# Fitting a nanobody to bacterial S23 ribosomal protein

This site on the bacterial S23 ribosomal protein mixes greasy side chains with charged and amide groups on a mostly helical surface. A binder must cover the nonpolar parts without stripping water from polar groups that it cannot partner. No experimental measurements are used here: structures and binding effects are both computational predictions.

Target sequence: MRASAKGFEDLVVWQKAHQFVLAVYRLSRTFPRSEIYGLSSQFRRAAVSIAANIAEGFKKRSKADKLRFYNIAQGSIEESRYYLILVRDLEYGDVSELNRLIEEVSKLLESYSQVVRNSENKEVRI

Starting nanobody: DVQLVESGGGLVQPGGSLRLSCAASGFTSSIYAMGWFRQAPGKEREFIGAIFWSDGFTYYAVSEKGRFTISRDNSKNTLYLQMNSLRPEDTAVYYCAAAKENLIRISVDEFDYWGQGTLVTVSS

This is the structural model for those sequences.
Amino acid sequence: MRASAKGFEDLVVWQKAHQFVLAVYRLSRTFPRSEIYGLSSQFRRAAVSIAANIAEGFKKRSKADKLRFYNIAQGSIEESRYYLILVRDLEYGDVSELNRLIEEVSKLLESYSQVVRNSENKEVRI
Amino acid sequence: DVQLVESGGGLVQPGGSLRLSCAASGFTSSIYAMGWFRQAPGKEREFIGAIFWSDGFTYYAVSEKGRFTISRDNSKNTLYLQMNSLRPEDTAVYYCAAAKENLIRISVDEFDYWGQGTLVTVSS
């Protein structure tokens, strides 16, 4: 049994982003089979990109590098919002849970990004 | 203010099970997350797992897999920790904690409310 690690898993925004990814996989599993290489694939890629860029940014040492990756994650959040509109309008499933989750991820990422931006050191460990 | 009261601790043999409860009262509408921590003698308080209060999503410390399950009863504002296959090294004081908004990291420093703890002793 390992002791608790101090890594990206300790970030609340990452935990929420991961929760969103899992929900996207669950919902997209029920999309029409014709979407396997279409919307299902595209939505999953965008969702994973959110959590992955948060994790990558966590390990960057400079404030500027961290914020660059978090900005990429924000772009993937926006892309995911579009896919949720598609899911709703194509009537592929109930998007209410995912809409709530993506808004929370967006807020948490902005809050965390502000903490990083306001840090006094060029190298940031939060 | 939010008050947290743990219960369910006690003496259990290795391989046994316990379920801990944490009742929340007071201004509970402000709770964003609740979680379980433990502190073994001579060790730092360590995170076990937490639940986002609005939707019930649970997450666990990387080191914790499979033996402990967190759940809640939202109608009673109660958090649970089901502990199975207990080992002597699980002996510790178990704490319930709650956090309001602005939680950036999962750490002791970021939880706003704490219970007084319940002792779990695992020994033959």

Numbering runs sequentially along each chain, not by an antibody scheme. Each candidate adds swaps to the incumbent, the best design so far, and is compared with it. CDR1, CDR2 and CDR3 are the nanobody's binding loops.

## S54G + D55G + R105K

After these swaps, does the binder bind the target more or less avidly?

Result: Far less avidly, the prediction says, so the starting design stays.

In CDR2, Asp55 forms salt bridges with target Lys16 and Arg100 and a hydrogen bond to target Gln19. Binder Ser54 and Arg105 only graze the surface. The candidate has no reliable pose, plausibly because glycine removes the charge and loosens the loop.

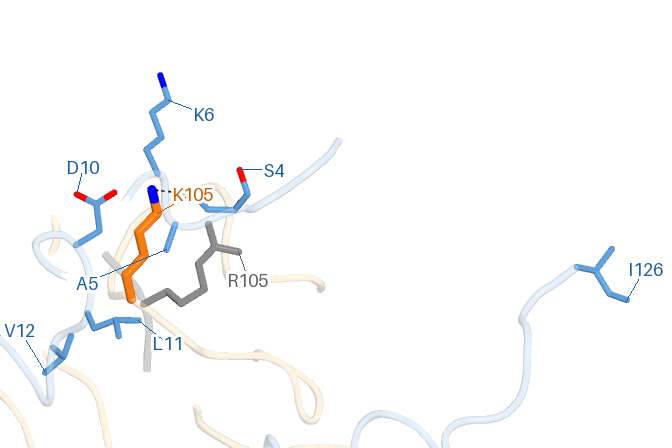
R105K, with the old side chain gray and the new orange, near target Asp10, Leu11, Val12 and Ile126 in blue. These views use one predicted model apiece and draw its polar contacts as dashes; a bond that most other predictions lack is treated as absent in the text.

## I104V + R105K

If the binder carried these CDR3 swaps, would its binding get stronger?

Result: No, it is predicted to weaken, and neither is kept.

Binder Ile104 makes a backbone hydrogen bond with target Val12 and rests against target Ser111, Tyr112 and Val115. Valine is one carbon shorter and may fill that space poorly, though the pose is uncertain and lysine could share the blame.

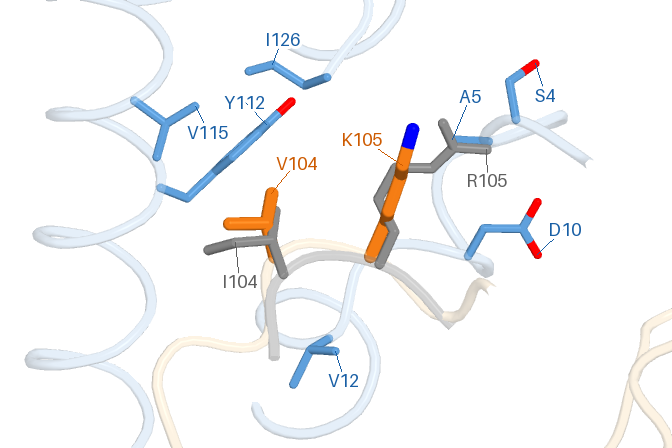
I104V + R105K beside target Asp10, Val12, Tyr112 and Val115.

## F52G + F57H + L103I

Quick question: does this trio make the binder bind better?

Result: No, modelled binding is far worse, and the incumbent stands.

In CDR2, Phe52 covers target Val12, Gln15 and Lys16, while Phe57 lies against target Gln19 and Leu22. CDR3's Leu103 also meets target Val12. No dependable pose emerges, and deleting the Phe52 ring is one likely cause.

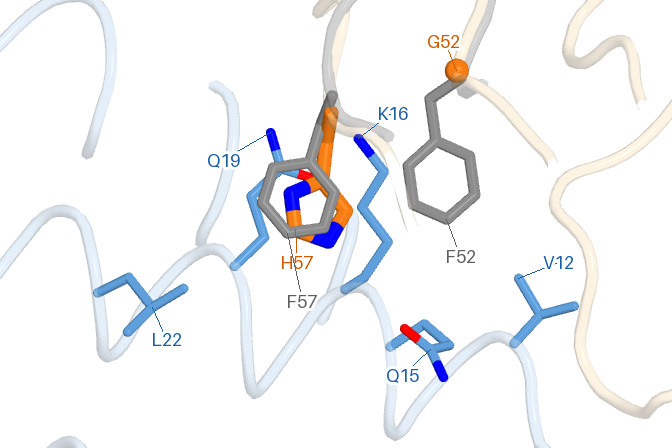
F52G + F57H laid onto the earlier pose, with target Val12, Gln15, Lys16, Gln19 and Leu22.

## Y32F + E101S + S107D

What's the binding verdict on this combination?

Result: Unfavorable, with weaker predicted binding, so it is dropped.

CDR1's Tyr32 hydrogen-bonds to target Glu104, and phenylalanine lacks the hydroxyl for that job. CDR3's Glu101 and Ser107 have no steady target contacts, and the candidate cannot be placed reliably, so their role is unexplained.

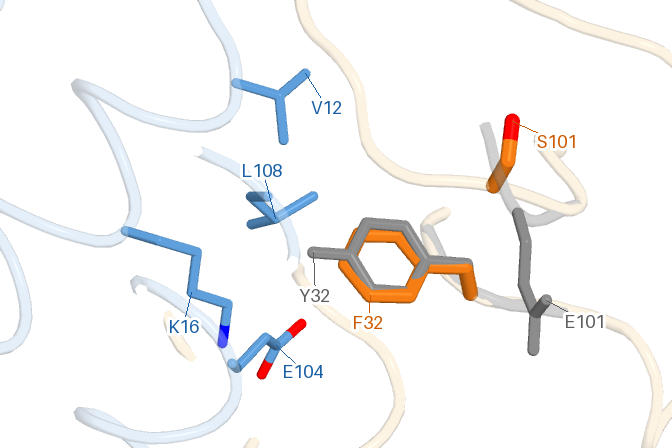
Y32F + E101S laid onto the earlier pose, near target Glu104 and Leu108.

## S54Y + F57I

Is the binder improved by these CDR2 swaps?

Result: It appears not; computed binding worsens sharply, and the start remains the incumbent.

Binder Ser54 only brushes target Arg100, and a bulky tyrosine may not fit there. Isoleucine meanwhile replaces the ring lying against target Gln19 and Leu22. No trustworthy pose shows where either lands.

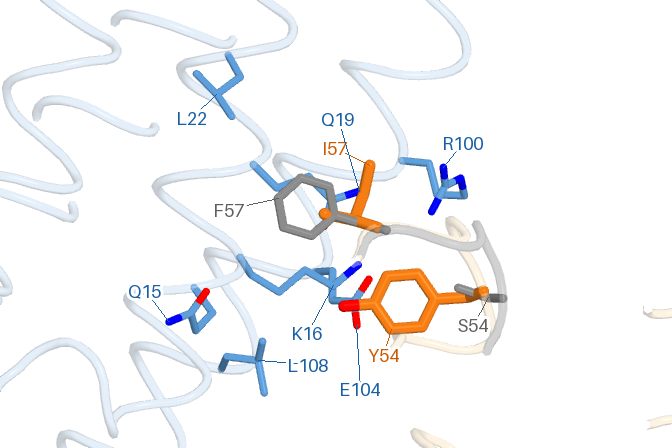
S54Y + F57I laid onto the earlier pose, with target Gln19, Leu22 and Arg100.

## F57I + Y59S + I106F

With these swaps, does the binder hold the target more or less avidly?

Result: More avidly, by prediction, and this candidate becomes the incumbent.

In CDR2, Ile57 keeps contact with target Gln19 but not Leu22, and Ser59 hydrogen-bonds to target Gln15, where tyrosine only packed. CDR3's Phe106 leans on target Val12, giving up isoleucine's packing and backbone bond with target Asp10. Binder Phe52, Asp55 and Val62 lose contacts with target Gln15, Gln19 and Glu9, respectively.

Pairing a hydroxyl with an amide and covering a valine may outweigh those losses, though no swap is isolated. F57I also appears in the previous candidate, so its companions seem to matter.

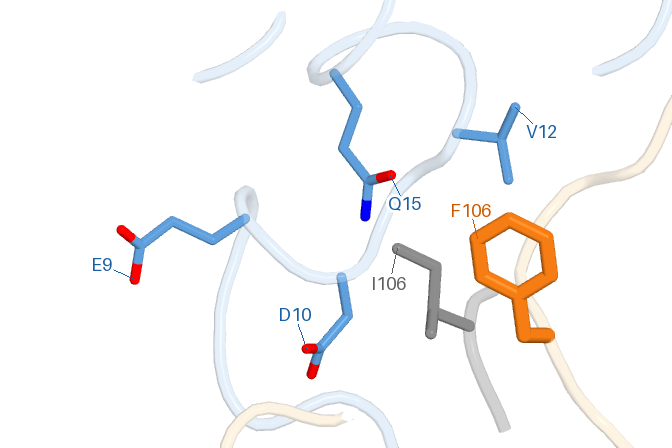
I106F among target Glu9, Asp10, Val12 and Gln15.

## I57V + N102G

If the binder carried these smaller residues, would binding get stronger?

Result: Yes, it is expected to strengthen, and both swaps carry forward.

Binder Val57 still reaches target Gln19. In CDR3, Asn102 contacts target Leu108 and hydrogen-bonds to target Ser111, whereas Gly102 merely skims that serine. The contacts do not explain the gain; perhaps glycine lets the loop bend more comfortably.

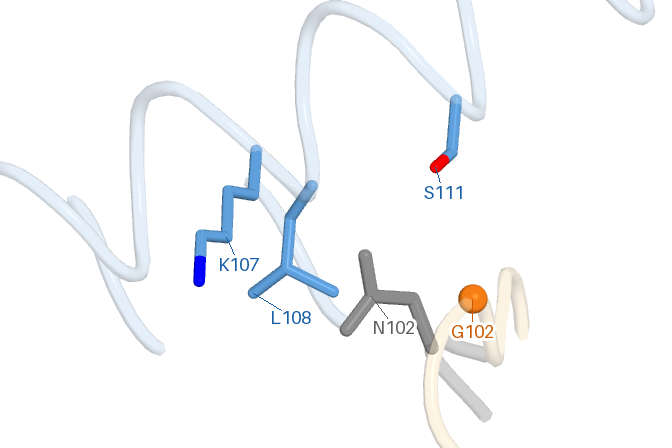
N102G beside target Lys107, Leu108 and Ser111.

## F52N + L103Y

Does this pair make the binder bind better?

Result: No, predicted binding is much worse, and the pair is discarded.

Binder Phe52 and Leu103 both press on target Val12, with Phe52 also against target Lys16. Both replacements add polar groups, which probably suit a valine poorly, although their placement is unresolved.

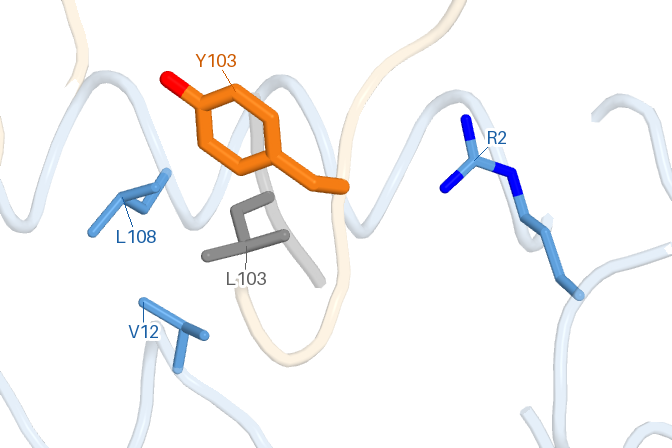
L103Y with target Arg2, Val12 and Leu108.

## I104R + R105K

What's the verdict on these neighboring CDR3 swaps?

Result: Strongly unfavorable in the model, so the incumbent holds.

Binder Ile104 nestles against target Tyr112 and Val115, and Arg105 now rests on target Ala5 and Ile126. The candidate finds no convincing pose. Arginine at 104 would bring charge into a nonpolar patch, which is likely costly.

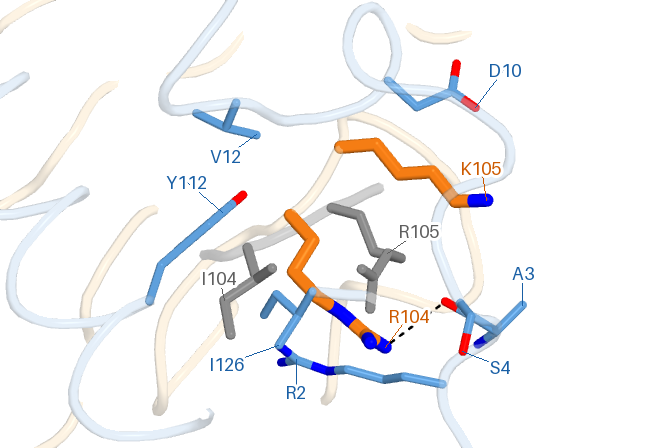
I104R + R105K near target Asp10, Val12, Tyr112 and Ile126.

## V57S + S59N + I104W

Is the binder improved by this set?

Result: It appears not; computed binding falls steeply, and nothing is kept.

The CDR2 swaps alter the partners of target Gln19 and Gln15. Tryptophan is hydrophobic but may be too large for isoleucine's place against target Tyr112 and Val115. The pose is too uncertain to tell.

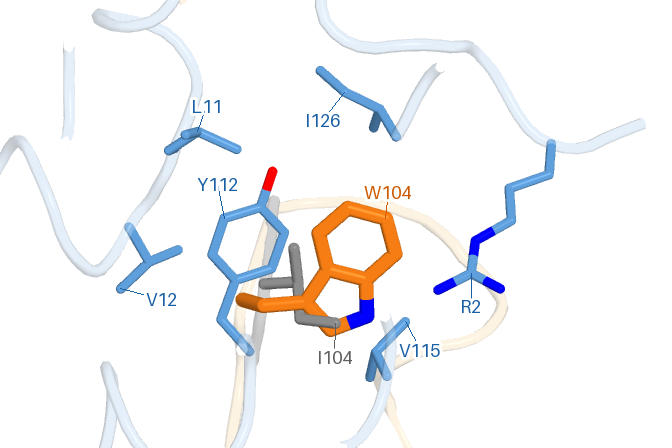
I104W with target Leu11, Val12, Tyr112 and Val115.

## F52W + L103D + S107I

After these swaps, is binding more or less avid?

Result: Much less avid, as modelled, leaving the incumbent in place.

Binder Phe52 and Leu103 flank target Val12, while binder Ser107 has no steady partner. With no settled pose, one can only infer that tryptophan crowds the site or that aspartate resists burial beside the valine.

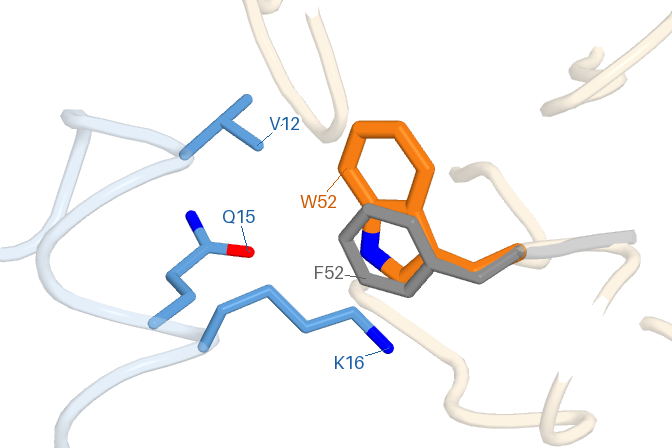
F52W laid onto the earlier pose, against target Val12, Gln15 and Lys16.

## I104A + F106S

Would binding get stronger if CDR3 carried this pair?

Result: No, it is predicted to weaken greatly, and the pair is dropped.

Binder Ile104 covers target Tyr112 and Val115, and Phe106 covers target Val12. Shrinking both probably removes too much nonpolar surface, and no clear binding arrangement remains.

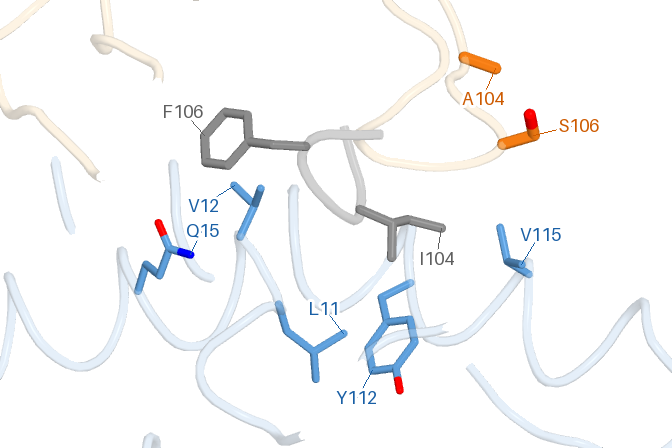
I104A + F106S laid onto the earlier pose, with target Val12, Tyr112 and Val115.

## V57Y + S59N + I104L

Quick question: do these swaps help the binder bind?

Result: No, predicted binding is far worse, so the incumbent stays.

Binder Leu104 keeps the backbone bond to target Val12 and the contact with Val115, but loses target Tyr112. Binder Asn59 touches target Gln15 without serine's hydrogen bond, and Tyr57 still meets target Gln19.

Binder Phe52, Val62 and Phe106 gain contacts with target Gln15, Glu9 and Asp10, respectively. These apparently cannot compensate, suggesting that precise fit matters more than added contacts.

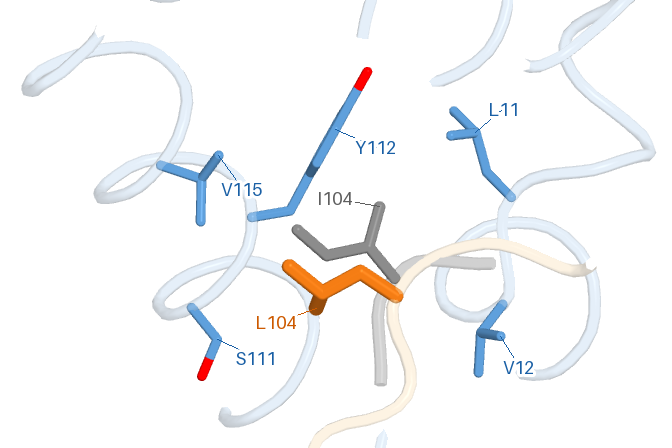
I104L among target Val12, Ser111, Tyr112 and Val115.

## S59Y + F106G + S107L

What's the binding verdict on this trio?

Result: Unfavorable, with far weaker computed binding, and it is set aside.

Tyrosine displaces the serine that bonds to target Gln15, and glycine deletes the ring on target Val12. Either could hurt. The candidate has no credible pose, leaving the effect of binder Leu107 unknown.

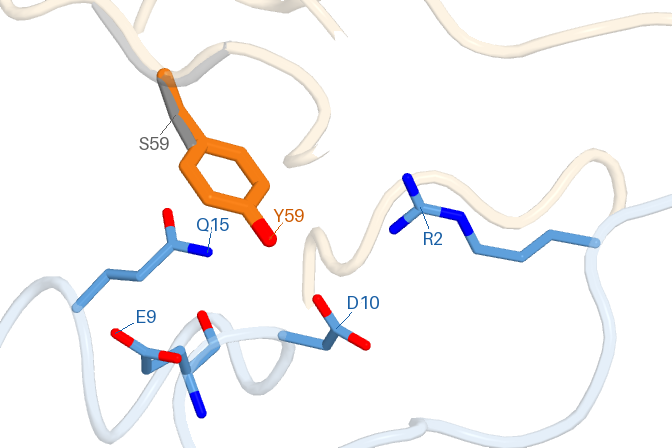
S59Y laid onto the earlier pose, near target Glu9, Asp10 and Gln15.

## Y32H + R105V

Is the binder improved by these swaps?

Result: It appears not; modelled binding worsens, and neither is kept.

Binder His32 retains the hydrogen bond to target Glu104 but loses tyrosine's packing there and on target Leu108. Binder Val105 keeps target Ala5 and trades Ile126 for Asp10.

Binder Ser54 and Thr58 gain hydrogen bonds to target Glu104 and Gln19, respectively, and binder Asp55 no longer sits near the like-charged Glu104. Binder Ser59, however, loses its bond to target Gln15. That loss and the reduced packing may outweigh the gains.

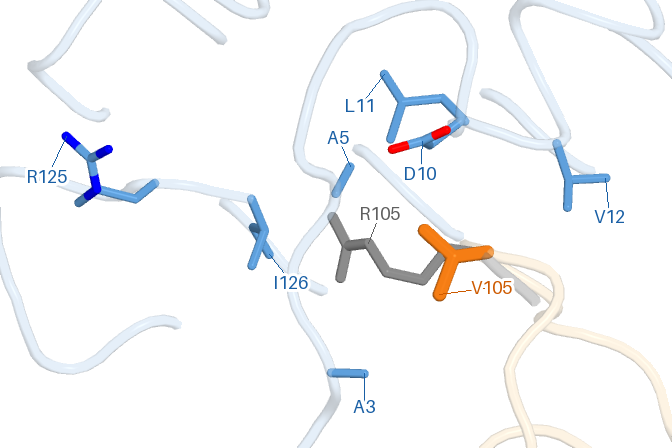
R105V with target Ala5, Asp10 and Ile126.

## The resulting design

The best design carries F57V + Y59S + N102G + I106F. It is predicted to bind far better than the start, with a confidently modelled interface.

Final sequence: DVQLVESGGGLVQPGGSLRLSCAASGFTSSIYAMGWFRQAPGKEREFIGAIFWSDGVTSYAVSEKGRFTISRDNSKNTLYLQMNSLRPEDTAVYYCAAAKEGLIRFSVDEFDYWGQGTLVTVSS

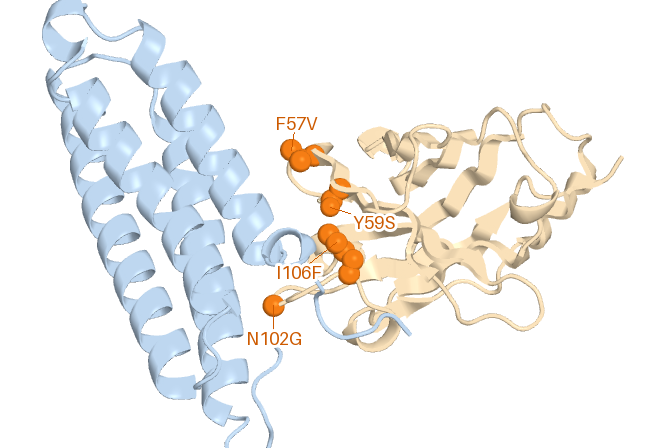
The whole final complex, with the target pale blue, the binder pale orange and side chains that differ from the start as orange spheres.

## What this target wants

The predictions favor hydrophobic cover around target Val12, supplied by binder Phe52, Leu103 and Phe106. Binder Ile104 adds a backbone bond to that valine and fits against target Tyr112 and Val115. Every candidate replacing this isoleucine fares worse, even with valine or leucine.

Around that core, they favor polar partners: binder Tyr32 for target Glu104, Ser59 for target Gln15, and Asp55 for target Lys16 and Gln19, the latter bond being present again in the final model. They also favor a compact aliphatic residue at binder position 57, glycine at 102 and arginine at 105.

Because swaps always come in groups, each preference is an inference. Within that limit, the predictions argue against shrinking the binder's core residues, making them polar or charged, or forcing in tryptophan at 52 or 104.